# A minibinder against a Chloroflexi flavodoxin-like protein

The target is the flavodoxin-like domain-containing protein of Chloroflexi bacterium 54-19.

Target sequence: MKTLVLYESKYGNTEMIAEAICAELGGTILNVSEFKLDHLTNVNLLVVGSPIHGWQPSAETVHFLSRLENKCLKGIYVAAFDTGYKTMMAGNAAPKILKMLEKAGGTQLAPTQKFIVTQSEGPLVSGELERAKTWGNYLKDVYDHKPQLAGAK

Starting binder: QFEELLDKMSDELMREIIEEMAETIGKRRPEGARRVRELKAQGRYKEAIILAVKLLKEIEAAEEAQ

Folding the sequences together gives this model.
């Protein structure tokens, strides 16, 4: 399994979550601004995370997602997470991220996840880094037990 | 129902959420964003959030229809 974790983070909260997930999965972690198409070479799992901004991913995350060409993620499993306030009024971003990854040909590996910040600049709610590590292990377990994509025999 | 959830939020949190929602609304509904920000400026935070949520739901429904 080769994993790529992409994130965008203004205050470091989303970065800390992405780092915790990547520590359990292994692979490469990059900010979306550093992404190049050759980073997808031999990638089996792509994880994308963003803070929530007005019921949307961050502008930088949307920019990255909008540049994905048709089917460039074909044969790659995808997962998405976001960071935001606990209140439902703050909305989500990860479902939109996942939709755009699927539009680019990715196959959803797992349900999206939201991680909670206490204030706009943080910190994360106590225990959220442990939840991120647990989710990273969950993704690994699901990947190891998933049906194989076409042509893998 | 929203009003009960809103009773638990601080004014500062409400102002932050309102401004983030107004920014998103403004990309598709500039008049709606202006009204949301007017309510915020008047200190009518619960009303601003109710309007912003309504507008965001309308925007999302319109995007799904495309």
């Amino acid at each position: 399994m080769k994993t790529l974790v992409l994130y965008e983070s203004k205050y470091g909260n989303t970065e800390m979550i992405a780092e915790a997930i990547c520590a359990e999965l292994g692979g490469t972690i990059l900010n979306v601004s550093e992404f190049k198409l050759d980073h997808l070479t031999n990638v089996n799992l792509l994880v994308v995370g963003s803070p929530i901004h007005g019921w949307q991913p961050s502008a930088e995350t949307v920019h990255f997602l909008s540049r994905l060409e048709n089917k460039c993620l074909k044969g790659i499993y995808v997962a998405a997470f976001d960071t935001g306030y606990k209140t439902m009024m703050a909305g989500n971003a990860a479902p939109k991220i996942l939709k755009m990854l699927e539009k680019a040909g990715g196959t959803q590996l797992a349900p999206t996840q939201k991680f909670i910040v206490t204030q706009s600049e943080g910190p994360l709610v106590s225990g959220e880094l442990e939840r991120a590590k647990t989710w990273g292990n969950y993704l690994k377990d699901v990947y190891d037990h998933k049906p194989q994509l076409a042509g893998a025999k | 129902q929203f009003e009960e959830l809103l009773d638990k939020m601080s004014d500062e949190l409400m102002r932050e959420i309102i401004e983030e929602m107004a920014e998103t609304i403004g990309k598709r509904r500039p008049e709606g964003a202006r009204r949301v920000r007017e309510l915020k400026a008047q200190g009518r935070y619960k009303e601003a959030i109710i309007l912003a949520v309504k507008l965001l739901k309308e925007i999302e429904a319109a995007e799904e229809a495309q």

Every structure here is computed rather than measured, as is every gain, loss or lack of change in binding.

## 1. p.Leu5Phe and p.Thr24Ile

Binder Leu5, in helix 1, rests against target Met89. Binder Thr24, in helix 2, hydrogen-bonds to the backbone of target Gly54 and contacts Gly54 and Gln56. With these swaps, the binder is expected to bind far less tightly than the starting design, the first baseline. No reliable complex emerges. Isoleucine lacks threonine's hydroxyl, a plausible cost, though the bulkier Phe5 may contribute.

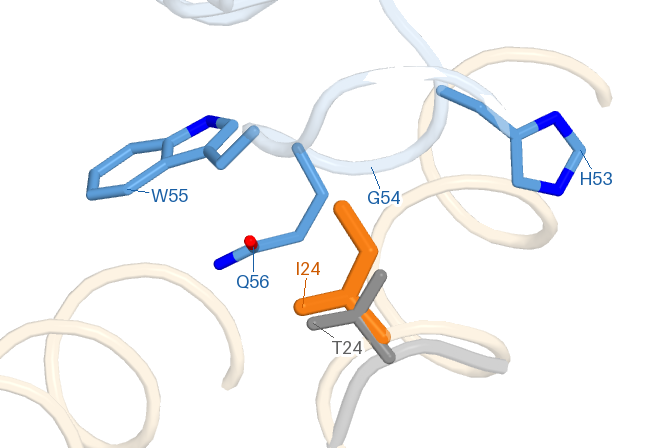
The p.Thr24Ile swap, overlaid on the earlier pose near target His53 to Gln56, with the old side chain gray, the new one orange and target residues blue. Dashes in these pictures mark polar contacts in a single prediction; only those that persist from model to model count as bonds in the text.

## 2. p.Leu13Phe and p.Glu20Ile

In binder helix 2, Leu13 meets target Tyr85 and Glu20 meets target His53. Under these swaps, predicted affinity falls steeply. The binder's placement becomes uncertain. Phenylalanine may crowd the tyrosine, or β-branched isoleucine may sit poorly in the helix.

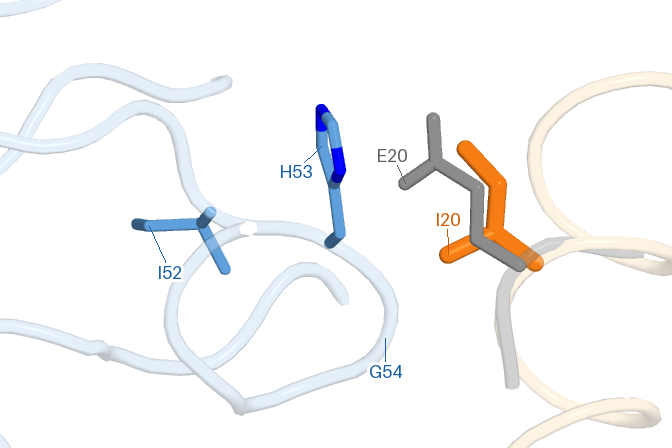
The p.Glu20Ile swap beside target Ile52, His53 and Gly54.

## 3. p.Glu16Tyr and p.Thr24His

Binder Glu16, in helix 2, hydrogen-bonds to target Tyr85, while Thr24 bonds to the target's Gly54 backbone. The model suggests that this pair greatly diminishes binding. It finds no convincing docked arrangement. Rings replace two hydrogen-bonding side chains, and either could be responsible.

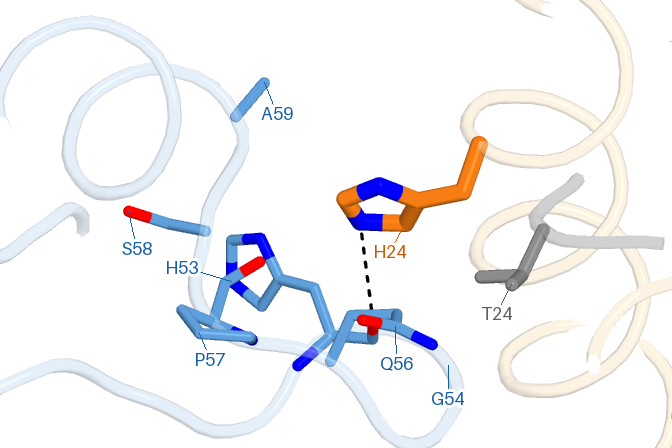
The p.Thr24His swap near target His53, Gly54 and Gln56.

## 4. p.Glu20Ala

Binder Glu20 lies against target His53. Compared with the baseline, this swap is computed to be roughly neutral for binding, and it is not kept. Alanine still touches His53, suggesting that the contact needs neither glutamate's length nor its charge.

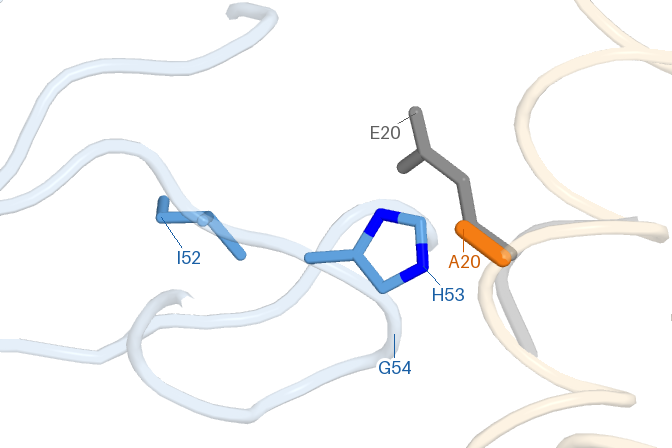
The p.Glu20Ala swap beside target Ile52, His53 and Gly54.

## 5. p.Thr24Phe and p.Arg44Asn

Binder Thr24 sits against target Gly54 and Gln56, whereas Arg44, in a binder loop, has no lasting contact with the target. Judged against the baseline, this variant's predicted hold is much looser. Its position on the target is unresolved. A large ring unable to make threonine's hydrogen bond is the likelier cause, though the loop swap could affect the fold.

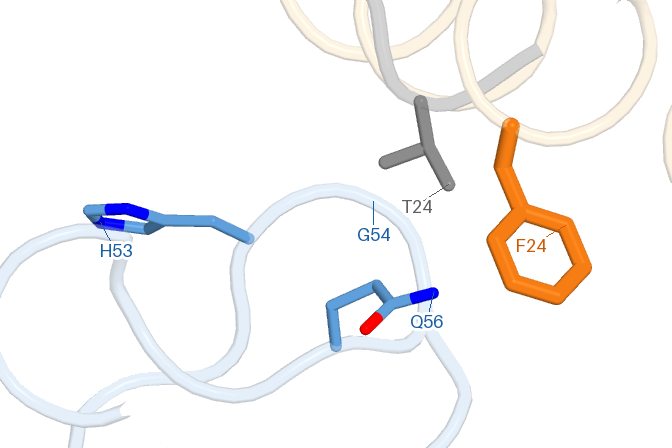
The p.Thr24Phe swap near target His53, Gly54 and Gln56.

## 6. p.Ile17Phe

Binder Ile17, in helix 2, leans on target Tyr85. With phenylalanine there, the binder is expected to bind about as tightly, and the baseline stands. The ring touches target Tyr85 and Met89, and binder Val53 also reaches Met89. However, binder Glu16 loses its bond to Tyr85, and Thr24 no longer packs against target Gly54. Gains and losses appear to cancel.

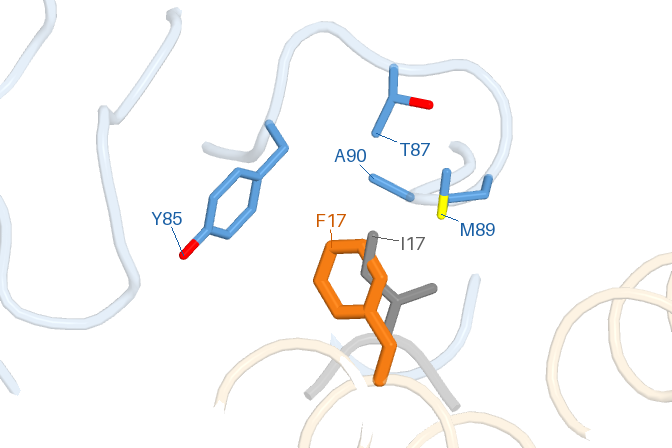
The p.Ile17Phe swap among target Tyr85, Thr87, Met89 and Ala90.

## 7. p.Thr24Gly and p.Leu56Met

Binder Thr24 bonds to the target's Gly54 backbone, and Leu56, in binder helix 4, presses on target Trp55. Under these swaps, modelled affinity drops sharply. No dependable binding mode remains. Glycine removes the hydroxyl and tends to weaken helices, while flexible methionine may support the tryptophan less well.

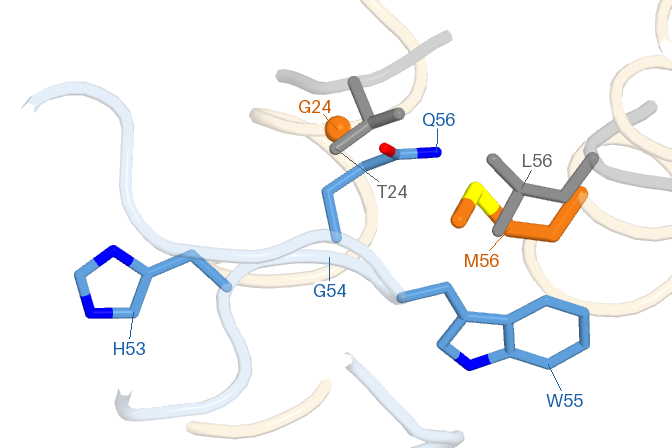
The p.Thr24Gly and p.Leu56Met swaps around target His53 to Gln56.

## 8. p.Ile17Val and p.Glu20Asp

Binder Ile17 and Glu20 contact target Tyr85 and His53, respectively. According to the model, shortening both likely diminishes binding. Val17 touches Tyr85 and Met89. Asp20 retains His53 and bonds to the target's Gly54 backbone, while binder Thr24 gains a bond to the His53 backbone. In exchange, binder Glu23 loses its bond to His53, and Thr24 loses target Gln56. The new bonds apparently do not compensate.

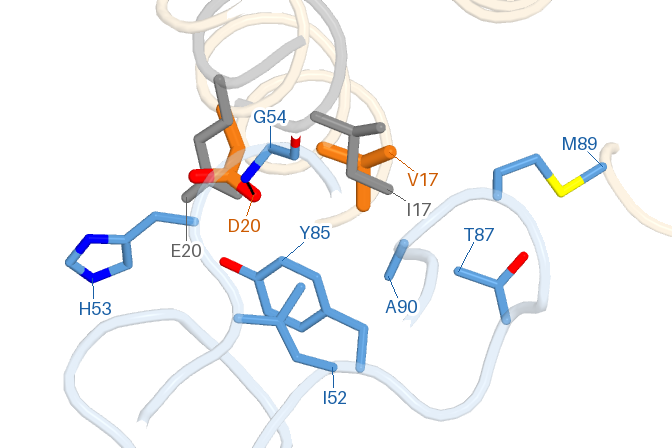
The p.Ile17Val and p.Glu20Asp swaps near target His53, Gly54, Tyr85 and Met89.

## 9. p.Glu16Tyr and p.Thr24Glu

Binder Glu16 and Thr24 hydrogen-bond to target Tyr85 and Gly54, respectively. Against the baseline, the computed outcome is strongly negative for binding. The complex cannot be modelled with confidence. Charged glutamate cannot donate a hydrogen bond as threonine can, but the tyrosine may also be at fault.

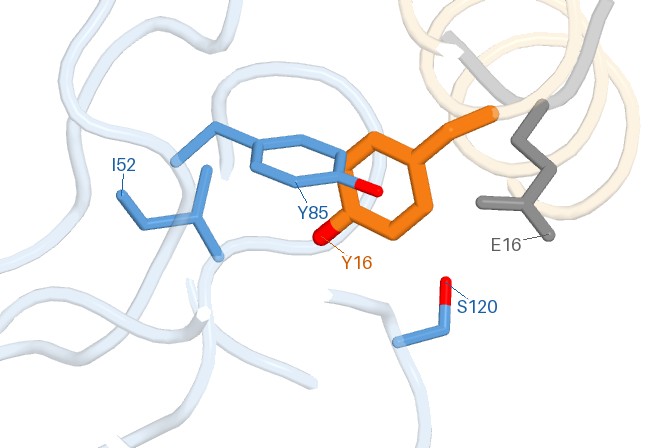
The p.Glu16Tyr swap near target Ile52, Tyr85 and Ser120.

## 10. p.Glu20Thr

The swap replaces the binder glutamate that rests on target His53. This variant's predicted hold is looser than the baseline's. Threonine keeps the contact, so the contacts do not explain the decline. It does favor helices less than glutamate or alanine, which may matter here.

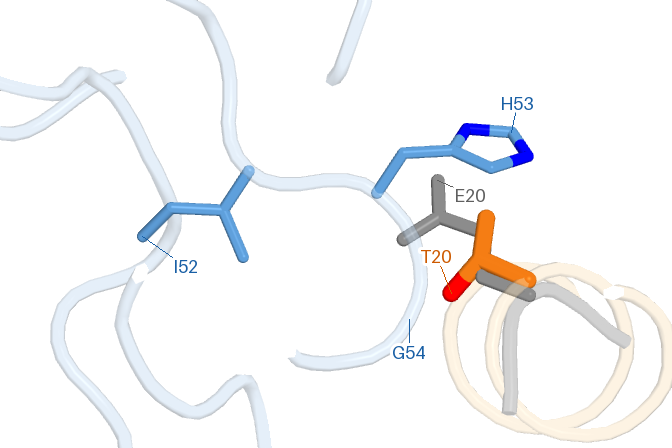
The p.Glu20Thr swap beside target Ile52, His53 and Gly54.

## 11. p.Thr24Gln and p.Glu60Tyr

Binder Thr24 contacts target Gly54 and Gln56, and Glu60, in binder helix 4, lies on target Trp55. With these swaps, the binder is expected to bind less tightly. Gln24 bonds to the target's His53 backbone and touches His53, Gly54 and Gln56. Tyr60 takes over bonding to the Gly54 backbone and touches Trp55 and Gln56. These polar contacts may preserve the docking, but they leave the weaker prediction unexplained.

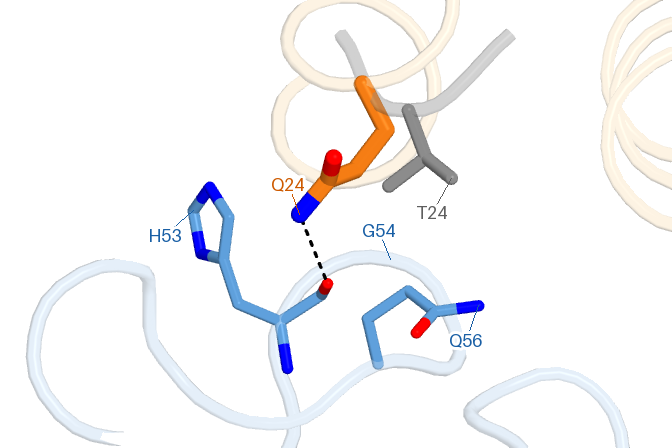
The p.Thr24Gln swap near target His53, Gly54 and Gln56.

## 12. p.Ile17Trp

Binder Ile17 sits against target Tyr85. With tryptophan in its place, predicted affinity goes down steeply. The model cannot place the binder reliably. Since phenylalanine is tolerated, the larger double ring probably exceeds the available space.

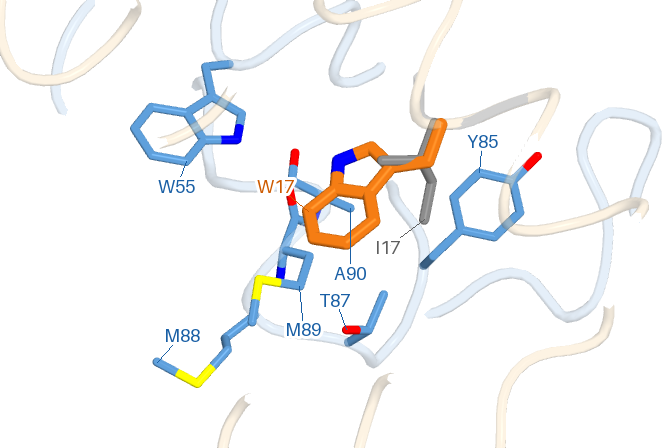
The p.Ile17Trp swap, overlaid on the earlier pose near target Trp55, Tyr85, Met89 and Ala90.

## 13. p.Glu20Asp

Binder Glu20, which contacts target His53, is now shortened on its own. The model indicates that this likely diminishes binding. Asp20 only grazes target Ile52 and Gly54, and binder Glu23 again loses its bond to His53. Aspartate, another poor helix former, may unsettle this turn, and could account for the decline in variant 8.

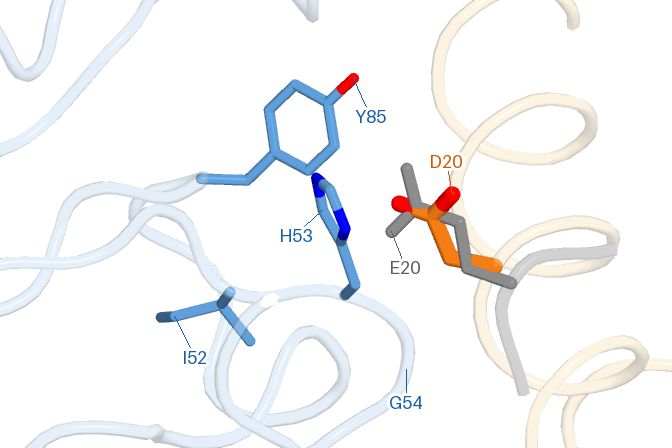
The p.Glu20Asp swap near target Ile52, His53, Gly54 and Tyr85.

## 14. p.Ile49Val and p.Glu63Gly

In binder helix 4, Ile49 touches target Met89, while Glu63 makes no consistent target contact. Relative to the baseline, the computed effect on binding is negative. Val49 still meets Met89 and Gly63 remains unengaged, so the contacts offer no explanation. A smaller hydrophobic surface or a glycine-weakened helix could be responsible.

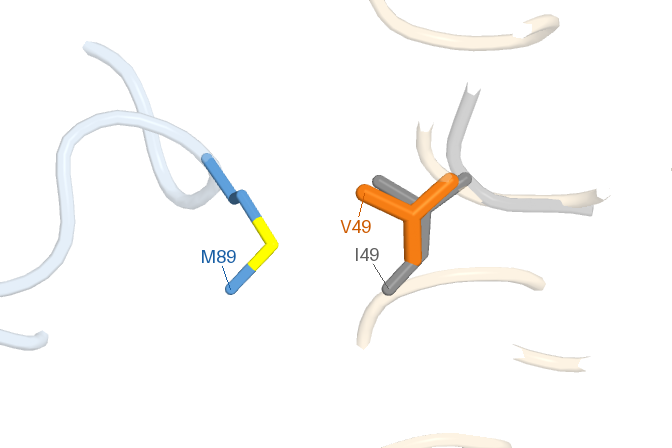
The p.Ile49Val swap beside target Met89.

## 15. p.Thr24Leu

Binder Thr24, the partner of the target's Gly54 backbone, changes alone here. Judged against the baseline, the variant's predicted hold is far looser. No trustworthy arrangement is found. This isolates the importance of position 24, where a small side chain with a hydroxyl seems to suit the exposed backbone of the target loop.

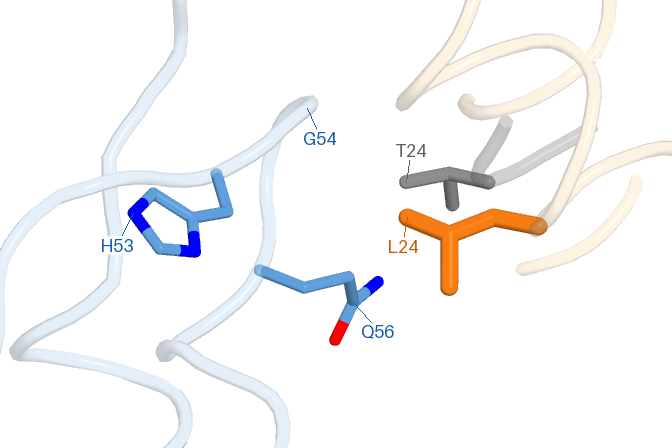
The p.Thr24Leu swap near target His53, Gly54 and Gln56.

## 16. p.Ile17Leu and p.Glu20Ala

Binder Ile17 rests on target Tyr85, and Glu20 on target His53. With these swaps, the binder is expected to bind more tightly, and the variant becomes the baseline. Leu17 touches Tyr85 and target Ala90, while Ala20 keeps His53. Binder Val53 gains target Met89, although Thr24 stops packing against target Gly54. Alanine alone is neutral, which points to leucine's shape or to the combination. Both residues also favor helices.

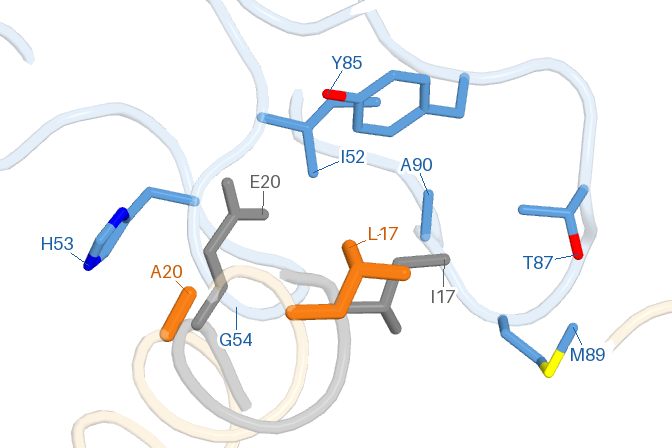
The p.Ile17Leu and p.Glu20Ala swaps near target His53, Tyr85, Met89 and Ala90.

## 17. p.Leu56Phe

Binder Leu56 is one of several helix 4 residues against target Trp55. Under this swap, modelled affinity falls far below the new baseline's. The docking becomes uncertain. A rigid ring probably crowds the tryptophan or the binder's own core.

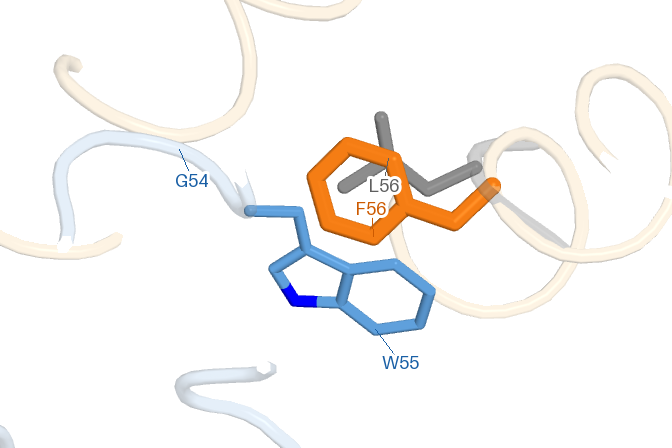
The p.Leu56Phe swap, overlaid on the earlier pose beside target Gly54 and Trp55.

## 18. p.Leu13Ala

Binder Leu13 contacts target Tyr85. By the model's account, alanine here likely enhances binding, and the swap joins the baseline. Ala13 still touches Tyr85, binder Leu17 no longer does, and Thr24 regains its packing against target Gly54. Less bulk may let helix 2 settle more comfortably, consistent with the poor showing of the variant containing Phe13.

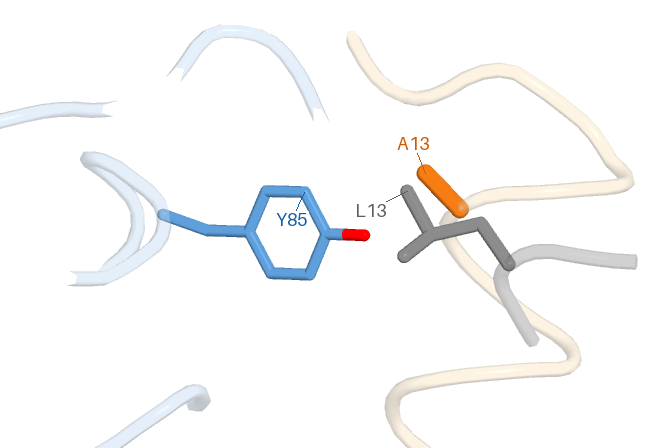
The p.Leu13Ala swap beside target Tyr85.

## 19. p.Phe2Tyr and p.Leu5Glu

In the baseline's helix 1, Phe2 lies on target Met89, and Leu5 now only brushes target Thr87 and Met88. The computed outcome is positive for binding, and both swaps are kept. Tyr2 preserves the aromatic contact with Met89, while Glu5 meets Thr87 and hydrogen-bonds to it. Trading a loosely engaged leucine for a polar partner plausibly helps, but neither swap is tested alone.

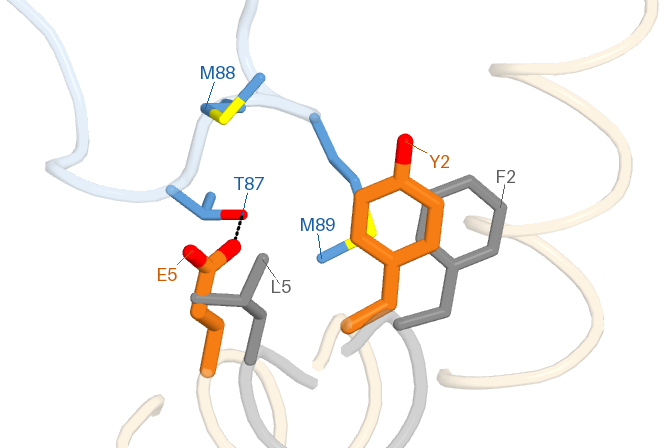
The p.Leu5Glu and p.Phe2Tyr swaps beside target Thr87, Met88 and Met89.

## What the target asks of a binder

The best design is variant 19, which carries p.Phe2Tyr, p.Leu5Glu, p.Leu13Ala, p.Ile17Leu and p.Glu20Ala. It is predicted to bind far better than the start, through a confidently modelled interface.

Final binder: QYEEELDKMSDEAMRELIEAMAETIGKRRPEGARRVRELKAQGRYKEAIILAVKLLKEIEAAEEAQ

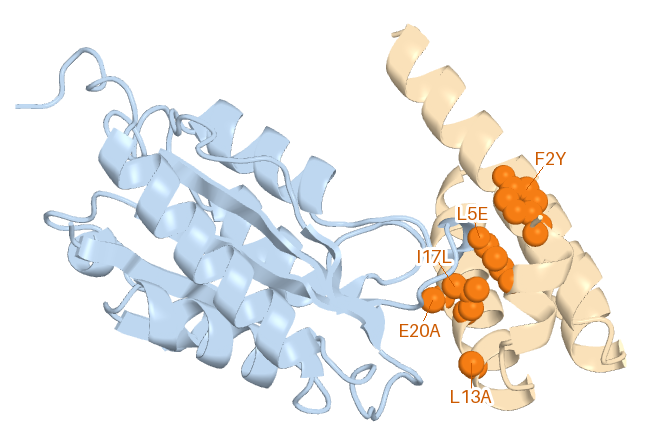
The final complex, with the target pale blue, the binder pale orange and the side chains that differ from the start as orange spheres.

The predictions favor largely nonpolar packing around two target side chains. Trp55 is met by binder Met21, Val53, Leu56, Lys57 and Glu60, and Met89 by binder Tyr2, Leu6, Ile49 and Val53. Fit counts for more than size: the preferred residues are alanine at binder position 13 against target Tyr85, and leucine at 17 against target Ala90. At 20, beside target His53, alanine suffices.

Polar contacts complete the interface. The clearest preference is for binder Thr24 at the target's Gly54 backbone, since every variant replacing it is predicted to bind worse. Binder Glu5 bonds to target Thr87, Glu16 to Tyr85 and Ser120, and Glu23 to His53, while binder Glu60 forms a salt bridge with target Lys96. Binder Glu12 and Glu16 lie near the like-charged target Glu121, a possible liability that remains unresolved.

The predictions argue against tryptophan at binder position 17, phenylalanine at 56, poor helix formers such as aspartate or threonine at 20, and giving up the small hydroxyl-bearing side chain at 24.